# Mutations in an antibody Fv against a UPF0033 domain protein

The target is a UPF0033 domain-containing protein from Pseudomonadota.

Target sequence: MKIEINAEGLKCPEPIMLLHKAVRESQDGDLIELTATDKSTERDVEKFCNFLGHKLLEKKKSSKVLYFLVQKKVKNII

Starting Fv, with heavy (H:) and light (L:) chains each numbered sequentially: VH: EVQLVQSGAEVKKPGASVKVSCKASGYTSAFYLYHWVRQAPGQGLEWIGGIITVFGEPKYRRKFQGRVTMTADTSTSTVYMELSSLRSEDTAVYYCTREDDESPVAGIAYWGQGTLVTVSS VL: DVQVTQSPSSLSASVGDRVTITCRSSQSVQVLRGLSLLSWYLHKPGKAPQLLIYGASTRASGVPDRFSGSGSGTDFTLTISSLQPEDFATYYCLQDDNGLLTFGQGTKVEIK

Here is the predicted structure of the unmutated complex.
Amino acid sequence: MKIEINAEGLKCPEPIMLLHKAVRESQDGDLIELTATDKSTERDVEKFCNFLGHKLLEKKKSSKVLYFLVQKKVKNII
Amino acid sequence: EVQLVQSGAEVKKPGASVKVSCKASGYTSAFYLYHWVRQAPGQGLEWIGGIITVFGEPKYRRKFQGRVTMTADTSTSTVYMELSSLRSEDTAVYYCTREDDESPVAGIAYWGQGTLVTVSS
Amino acid sequence: DVQVTQSPSSLSASVGDRVTITCRSSQSVQVLRGLSLLSWYLHKPGKAPQLLIYGASTRASGVPDRFSGSGSGTDFTLTISSLQPEDFATYYCLQDDNGLLTFGQGTKVEIK
């Protein structure tokens, strides 16, 4: 399943709070797309994914918009 | 500059719990990653776990899972680590740390002064 | 879990010596923004650890030029080009593996 989040125009910490909410409400392995314009979003998404173990599959930058494709981790795969 | 000020030394008996506080002063924000690191006498540095403050969502080294609880209070810029079922080998200096403002590539920039926890029978 | 081994565990050296410390991980170290998630710290008794190198090779602010880091994959090196009196300390590498941090066992650098 793929969830789309438009956080353009929102400022830190709002974009990362929306991502966190979407991940909590999703199922393991779900895809979340996030678009944002606040440049701090890149560091926040990277820290979020690295620390919580989610996968940052894609990161794209245009002149004004940041795009992220995040996959929710699969917990306890044993 | 950011300074991390930890609570004072503690002396505990085996089986007890200890809760160490770490207050950030100067500049702080709701979205920072804090880590707790300890050093037992004659031993190296050991990572215990970390927490993203705005989410209150911790991650622990497997060794400590079930005995450690990390929490954050963003209104007071304070993070906490509680370690339960204490043993003599838990005697150590416990450090509160915070990552740099950049991504995880930038490493741990800020360290508290350390808190000595002594567990004696 | 990731195993991180430093070599040597200790060494004796004189002021002015070139010192090399290695750090080996049991698995390839993650790369983010083209930088390995591996850092080096200096620790003296009674003081908090101090960040020296991050991203395998980038000196932290205020760290003297004599400290340098290199390496990729599983093998990393900290070099002190000319040891100074204040450099006698214990050195640690730290690997970040998806938010799980693992220190090497440490390398104690002692005065000869």

All structures and binding effects here are computed rather than measured.

## Variant 1: H:L33I

H:Leu33, in CDR-H1, rests against target Phe51, and H:L33I swaps it for its isomer. The predicted binding outlook is strongly positive. The isoleucine keeps Phe51 and also reaches Lys47, one turn away on the same target helix. Branching closer to the backbone probably puts hydrocarbon where it can meet both the ring and the lysine's aliphatic stem. This becomes the baseline.

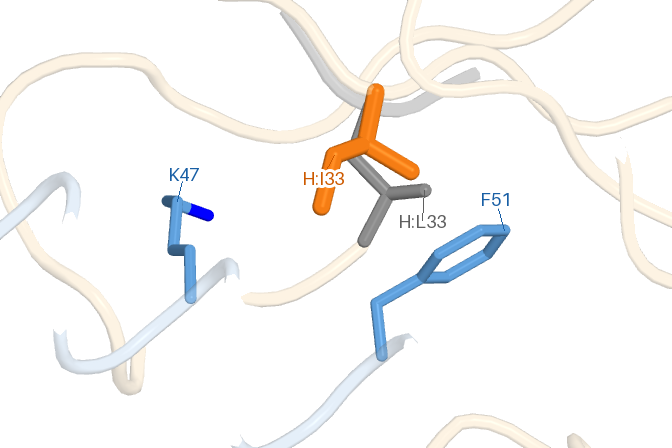
H:L33I beside target Lys47 and Phe51, with the old side chain gray, the new one orange and target residues blue. Here and below, any dashes link polar atoms that lie close in one sampled model; some don't hold up in repeat predictions, and the text doesn't count them.

## Variant 2: H:V54I/H:S103D

H:Val54 in CDR-H2 contacts target Pro13 and Met17, while H:Ser103 in CDR-H3 only grazes Arg43 and Lys47. With H:V54I/H:S103D, the modelled grip on the target is tighter than before. H:Ile54 keeps the valine's partners, and H:Asp103 just brushes target Lys47. An extra methyl may fill space better, or the carboxylate may suit the basic neighborhood, but the contacts do not decide between them. Both mutations join the baseline.

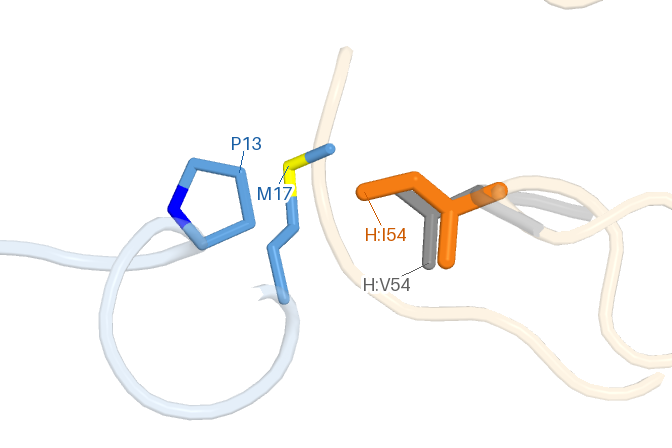
H:V54I with target Pro13 and Met17.

## Variant 3: H:I54L/H:P104L

Leucine replaces both H:Ile54, which lies against target Pro13 and Met17, and H:Pro104 in CDR-H3, which leans on target Glu46. This binder is predicted to hold the target much more loosely. H:Leu54 retains only Pro13, and although H:Leu104 still meets Glu46, L:Leu32 no longer does. A poorer fit in CDR-H2 and the loss of proline's restraint on CDR-H3 could each contribute. Neither mutation is kept.

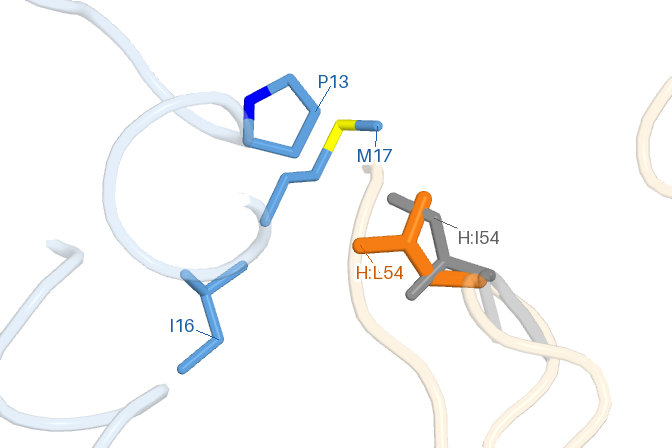
H:I54L with target Pro13, Ile16 and Met17.

## Variant 4: H:E99P

In the baseline, H:Glu99 of CDR-H3 forms a salt bridge with target Lys47. Versus that baseline, H:E99P is expected to be by far the weaker binder. Proline makes no stable target contact. The H:Asp100 backbone hydrogen bond to Lys47 also goes, as does the L:Arg33 salt bridge to target Glu42, while L:Asn98 picks up target Gly53. The likely cost is removing the lysine's charge partner, perhaps compounded by proline distorting the loop.

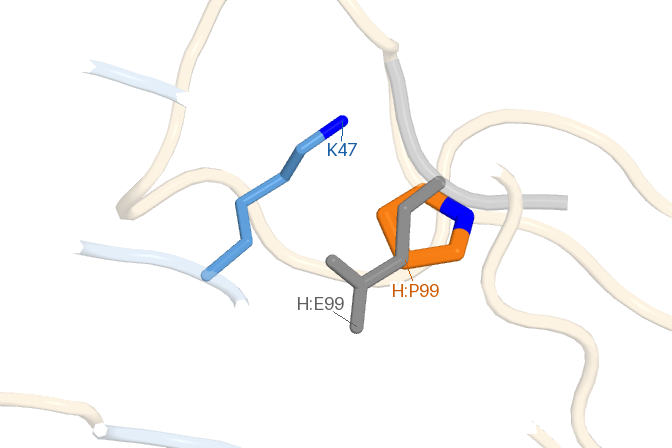
H:E99P with target Lys47.

## Variant 5: H:E99Y

H:E99Y replaces the same partner of target Lys47 with a neutral aromatic. Computed affinity sinks below the baseline. Tyrosine finds no lasting contact, H:Asp100 again loses its bond to Lys47, and L:Arg33 loses its bridge to target Glu42 and its packing against Glu46.

There are gains: the H:Phe31 backbone bonds to target Lys47, H:His35 meets Phe51, and L:Asn98 meets Gly53. These may soften the loss, but with both proline and tyrosine falling short, the carboxylate seems to be what matters. H:Glu99 stays.

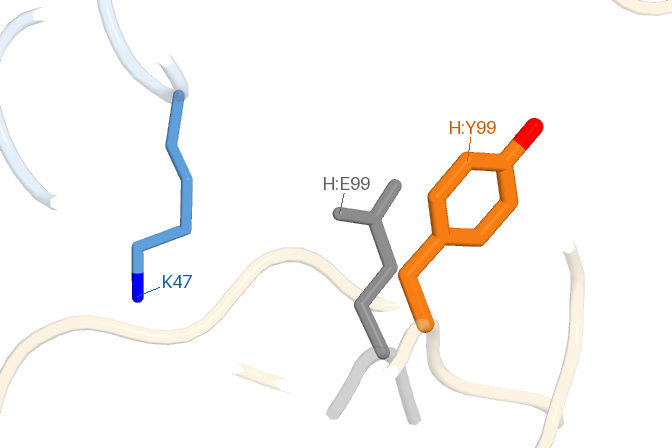
H:E99Y with target Lys47.

## Variant 6: H:I33L/H:E57L

H:Ile33 touches target Lys47 and Phe51, while H:Glu57 in CDR-H2 hydrogen-bonds to target His20 and lies against Leu52. Changing both to leucine is predicted to be strongly unfavorable. H:Leu33 keeps only Phe51, and H:Leu57 touches His20 but cannot hydrogen-bond to it. H:Ala30 gains target Pro13, while L:Leu32 and L:Arg33 lose their packing against Glu46. Undoing variant 1 could explain much of this, so the separate cost of H:E57L is unknown.

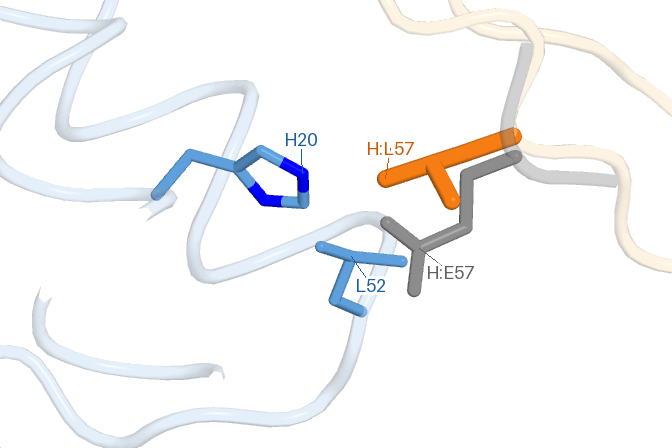
H:E57L with target His20 and Leu52.

## Variant 7: H:G50I/H:I51W

H:Gly50 and H:Ile51 in CDR-H2 have only glancing contact with target Phe51, and H:G50I/H:I51W enlarges both. The computed outlook for binding is strongly negative. The Fv adopts a different pose, with H:Ile50 against target Pro13 and H:Trp51 lacking any steady partner. The original arrangement probably cannot house this much added bulk, though either mutation could be responsible. Sparse contact need not mean there is room to fill.

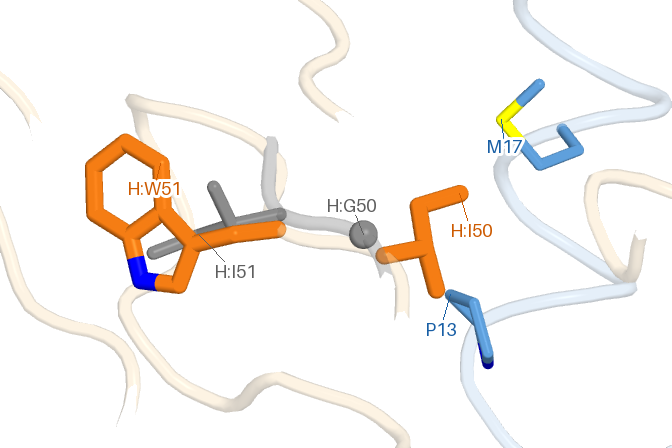
H:G50I/H:I51W with target Pro13 and Met17, the old binder laid onto the new pose.

## Variant 8: H:F55H

H:Phe55 in CDR-H2 sits among target Ile16, Met17, His20 and Phe48, a largely hydrophobic patch of helical residues. The H:F55H variant's predicted grip is far looser than before. Histidine hydrogen-bonds to His20 and touches Leu52, but gives up Ile16, Met17 and Phe48. Nearby, H:Ile54 trades target Pro13 for Ile16, and H:Ile52 loses Leu52. A smaller, polar ring presumably covers this patch too poorly for a hydrogen bond to compensate.

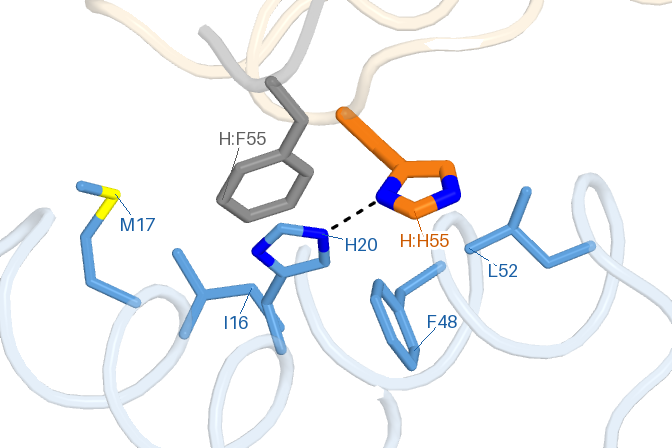
H:F55H with target Ile16, Met17, His20, Phe48 and Leu52.

## Variant 9: H:P104Y

H:P104Y changes only the CDR-H3 proline that rests on target Glu46. In the model, this Fv binds much more loosely. Tyrosine keeps Glu46 and adds target Lys47, so the contacts do not explain the result. Since the leucine in variant 3 also accompanied a large drop, I suspect the loop depends on proline's compact shape or restricted backbone.

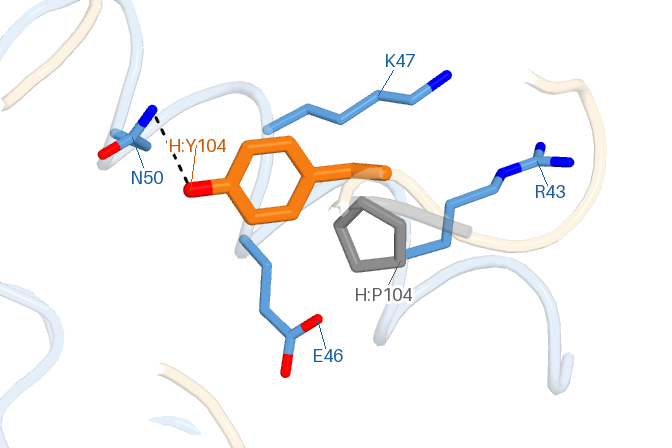
H:P104Y with target Arg43, Glu46, Lys47 and Asn50.

## Variant 10: L:G99A

L:Gly99 in CDR-L3 makes a backbone-to-backbone hydrogen bond with target Asn50. Against the baseline, L:G99A is predicted to be a much weaker binder. Alanine contacts target Phe51 instead, the pose shifts, and H:Pro104, L:Leu32 and L:Arg33 all lose their packing against target Glu46. Glycine probably permits a close approach or a backbone conformation that even one methyl group disturbs.

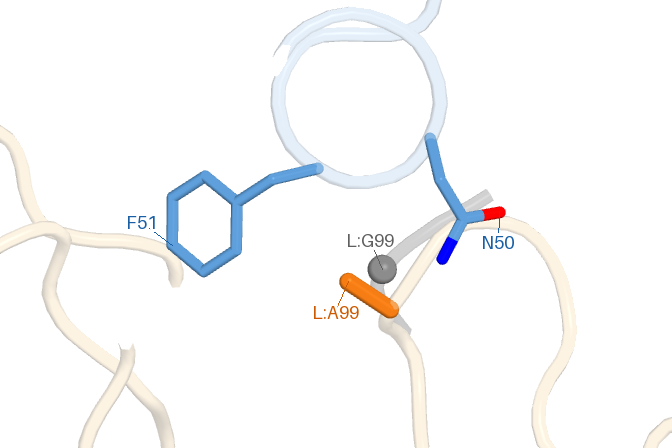
L:G99A with target Asn50 and Phe51.

## Variant 11: H:H35L/L:R33D

H:His35 in CDR-H1 skims target Phe51. L:Arg33 in CDR-L1 forms salt bridges with target Glu42 and Glu46, but also lies near the positive charge of target Lys59. With H:H35L/L:R33D, predicted affinity stays about level with the baseline.

H:Leu35 remains marginal. L:Asp33 now pairs with target Lys59 while facing the like-charged glutamates. This mixed surface may offer either charge a partner and a penalty, although the two mutations could also offset each other. The baseline is unchanged.

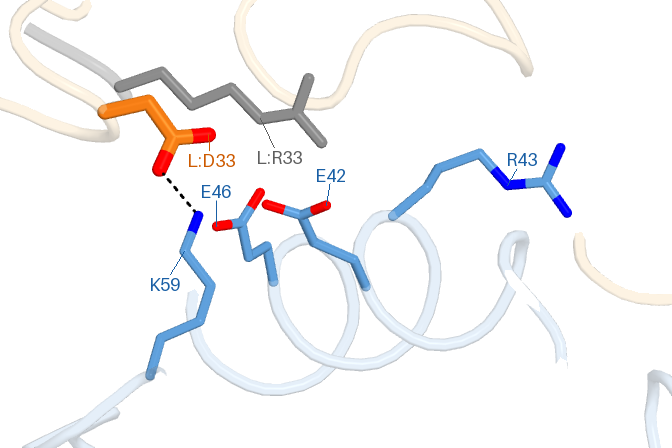
L:R33D with target Glu42, Arg43, Glu46 and Lys59.

## Variant 12: H:D101Y

H:Asp101 in CDR-H3 hydrogen-bonds through its backbone to target Arg43. The computed effect of H:D101Y on binding is unfavorable. Tyrosine preserves that bond and adds both packing and further hydrogen bonding with the arginine, so the contacts alone would suggest otherwise. One possibility is that a negative charge near target Arg43 and Lys47 is worth more than the added surface.

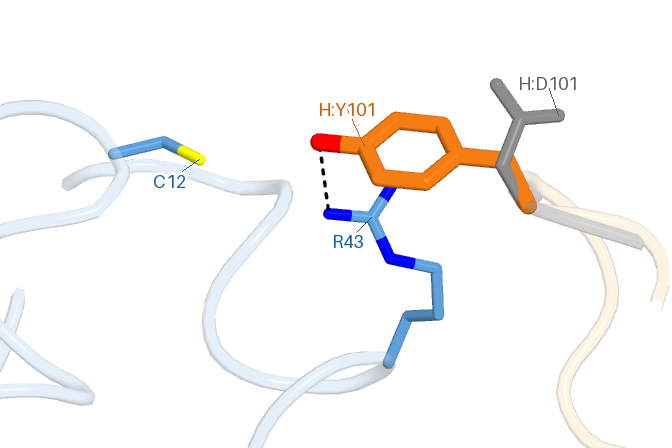
H:D101Y with target Cys12 and Arg43.

## Variant 13: H:F55W/H:E102D

This pair enlarges H:Phe55, on target Ile16, Met17, His20 and Phe48, and shortens H:Glu102 in CDR-H3, which hardly reaches target Arg43. The predicted binding outlook is negative. Tryptophan keeps the phenylalanine's partners and adds a hydrogen bond to His20, while H:Asp102 gains a salt bridge to Arg43. However, H:Ile52 loses target Leu52. The larger ring may displace its neighbors, but neither mutation is tested alone, and neither is kept.

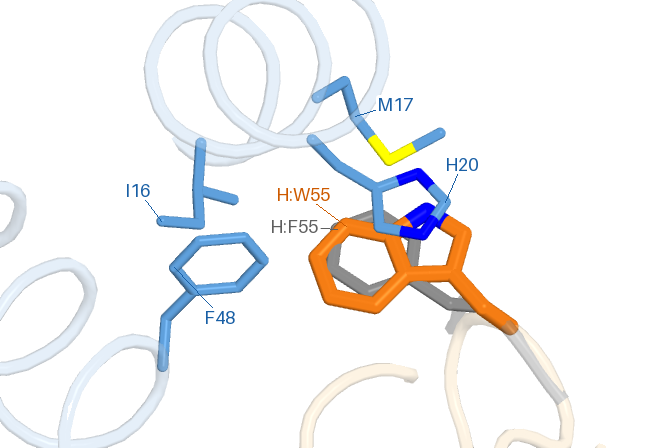
H:F55W with target Ile16, Met17, His20 and Phe48.

## Variant 14: H:I33L

H:I33L alone restores the starting leucine where H:Ile33 spans target Lys47 and Phe51. The modelled grip is far looser than before. Leucine holds only Phe51, H:Ile52 and H:Glu57 both lose target Leu52, and L:Leu32 loses Glu46. This mirrors variant 1 and suggests that isoleucine helps seat the surrounding loops as well. The reversion could also be enough to account for variant 6.

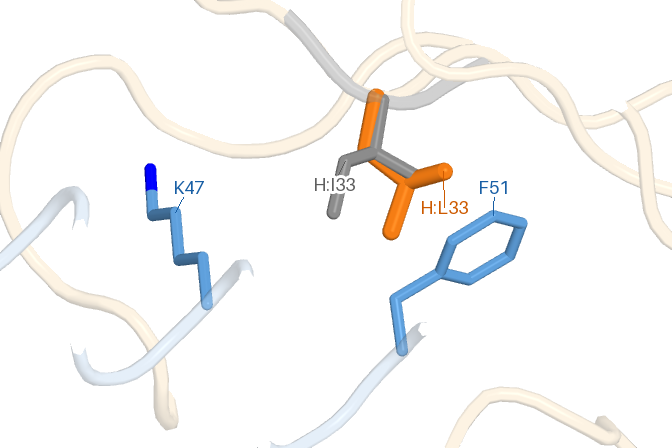
H:I33L with target Lys47 and Phe51.

## Variant 15: H:I51N/L:Q30N

Asparagine replaces two peripheral residues: H:Ile51, which grazes target Phe51, and L:Gln30 in CDR-L1, which grazes target Asn50. This Fv is predicted to bind more tightly. H:Asn51 stays marginal, and L:Asn30 has no stable target contact.

Elsewhere, L:Asn98 gains target Gly53, and H:Lys59 comes near the like charge of target Lys73. H:Ile54 loses Pro13 and Met17, and L:Gly99 loses its backbone bond to Asn50. These changes do not explain the gain, which may come indirectly from loop conformation. Both mutations enter the baseline.

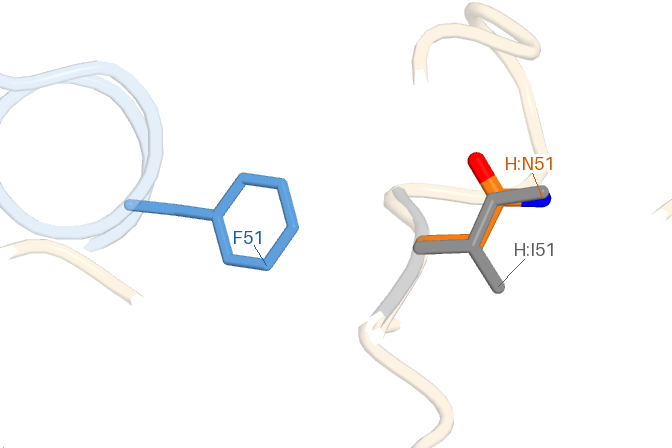
H:I51N with target Phe51.

## Variant 16: H:F31H/L:L32R

H:Phe31 in CDR-H1 nestles among target Ile16, Asp44, Lys47 and Phe48, and L:Leu32 in CDR-L1 lies against Glu46. H:F31H/L:L32R is computed to be strongly unfavorable for binding. H:His31 keeps only Asp44, now with a hydrogen bond, while L:Arg32 turns to bond with target Asn50.

H:Ile54 regains target Met17, but packing is lost between H:Ile52 and Leu52, H:Pro104 and Arg43, and L:Arg33 and Glu46. As in variant 8, polar bonds seem a poor exchange for nonpolar contact, though the blame cannot be divided between the mutations.

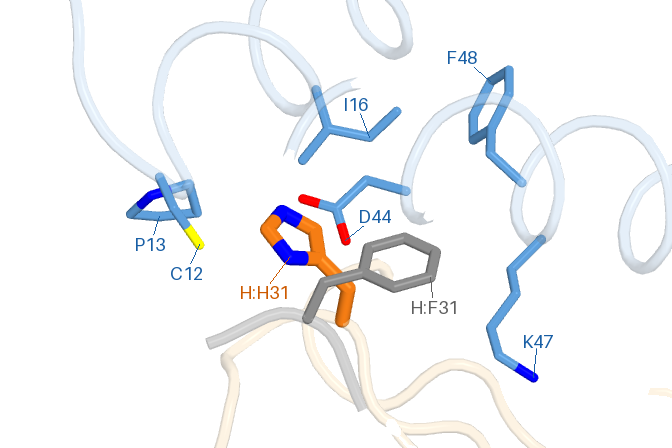
H:F31H with target Cys12, Pro13, Ile16, Asp44, Lys47 and Phe48.

## Variant 17: H:D101I/L:L37N

H:Asp101 has its backbone bond to target Arg43, while L:Leu37 in CDR-L1 only brushes target Asn50. Versus the baseline, H:D101I/L:L37N is expected to be a far weaker binder. H:Ile101 touches Arg43 without that bond, and L:Asn37 remains peripheral. H:Pro104 loses its baseline contacts with target Arg43 and Lys47, and L:Leu32 loses Glu46. A preference for aspartate would fit variant 12 too, but L:L37N may also unsettle CDR-L1.

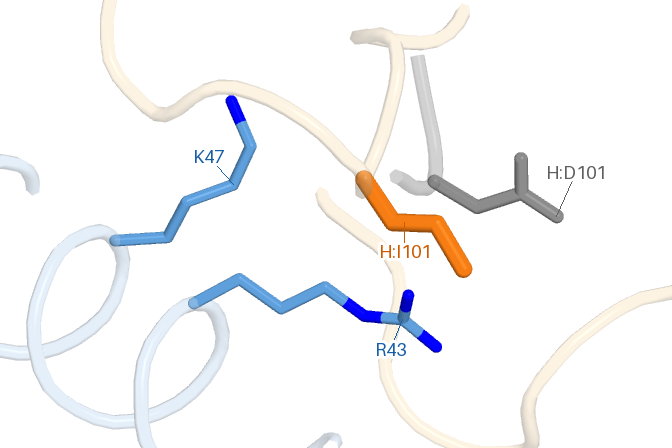
H:D101I with target Arg43 and Lys47.

## Variant 18: L:D96G

L:Asp96 in CDR-L3 hydrogen-bonds to target Asn50, and L:D96G removes its side chain. Predicted affinity falls far below the baseline. Glycine makes no steady contact, the pose shifts, and H:Pro104 comes away from target Arg43 and Lys47. The aspartate probably helps fix the light chain's position against the helix, and glycine may also leave the loop too flexible.

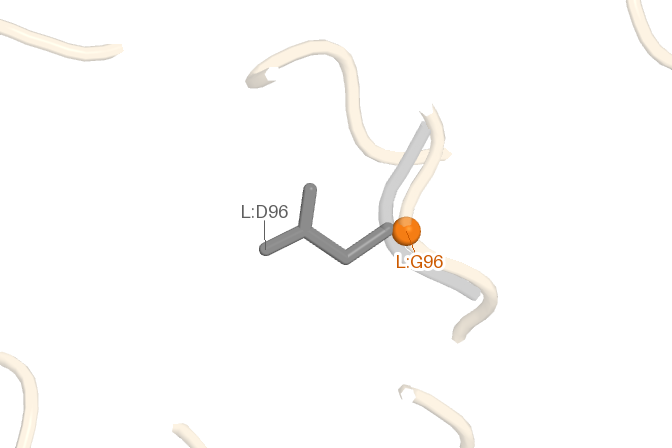
L:D96G with the old binder laid onto the new pose and no target residue close enough to be drawn.

## The final design and what the target wants

The best design overall is variant 15, carrying H:L33I/H:I51N/H:V54I/H:S103D/L:Q30N. It is predicted to bind far better than the start, and its interface is modelled with confidence.

Final sequence: VH: EVQLVQSGAEVKKPGASVKVSCKASGYTSAFYIYHWVRQAPGQGLEWIGGNITIFGEPKYRRKFQGRVTMTADTSTSTVYMELSSLRSEDTAVYYCTREDDEDPVAGIAYWGQGTLVTVSS VL: DVQVTQSPSSLSASVGDRVTITCRSSQSVNVLRGLSLLSWYLHKPGKAPQLLIYGASTRASGVPDRFSGSGSGTDFTLTISSLQPEDFATYYCLQDDNGLLTFGQGTKVEIK

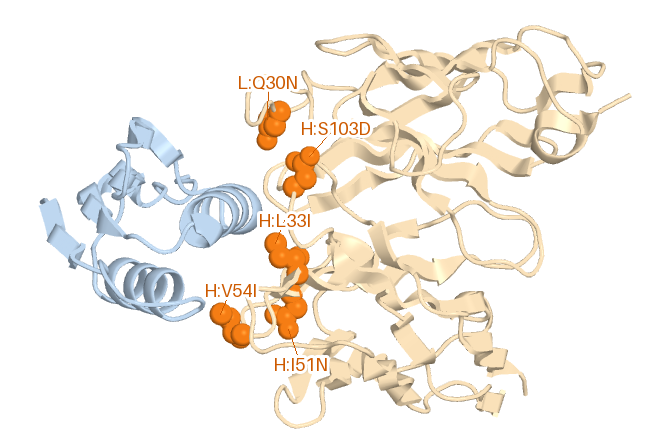
The whole final complex, target pale blue and binder pale orange, with side chains that differ from the start as orange spheres.

The predictions favor well-fitted nonpolar side chains over the target's helices: phenylalanines at H:31 and H:55 around target Ile16 and Phe48, and isoleucine at H:33 across Lys47 and Phe51. That isoleucine is the clearest single gain. H:Ile52 covers target Phe51 and Leu52, bordered by hydrogen bonds from H:Glu57 to His20 and from H:Lys59 to the Phe51 backbone.

Facing target Arg43 and Lys47, they favor an acidic CDR-H3 that keeps H:Glu99, H:Asp101 and the constrained H:Pro104. Near target Asn50, they favor a hydrogen-bonding L:Asp96 and glycine at L:99, apparently more for its size or flexibility than for its backbone bond, which the final design lacks. The charge at L:33 looks more negotiable, on the evidence of one paired variant.

The predictions argue against histidine in place of the interface phenylalanines, leucine at H:33, larger residues at H:104 or L:99, and added bulk at H:50 and H:51 together. Extra contacts alone are an unreliable guide here, since several variants gain them and still lose predicted affinity.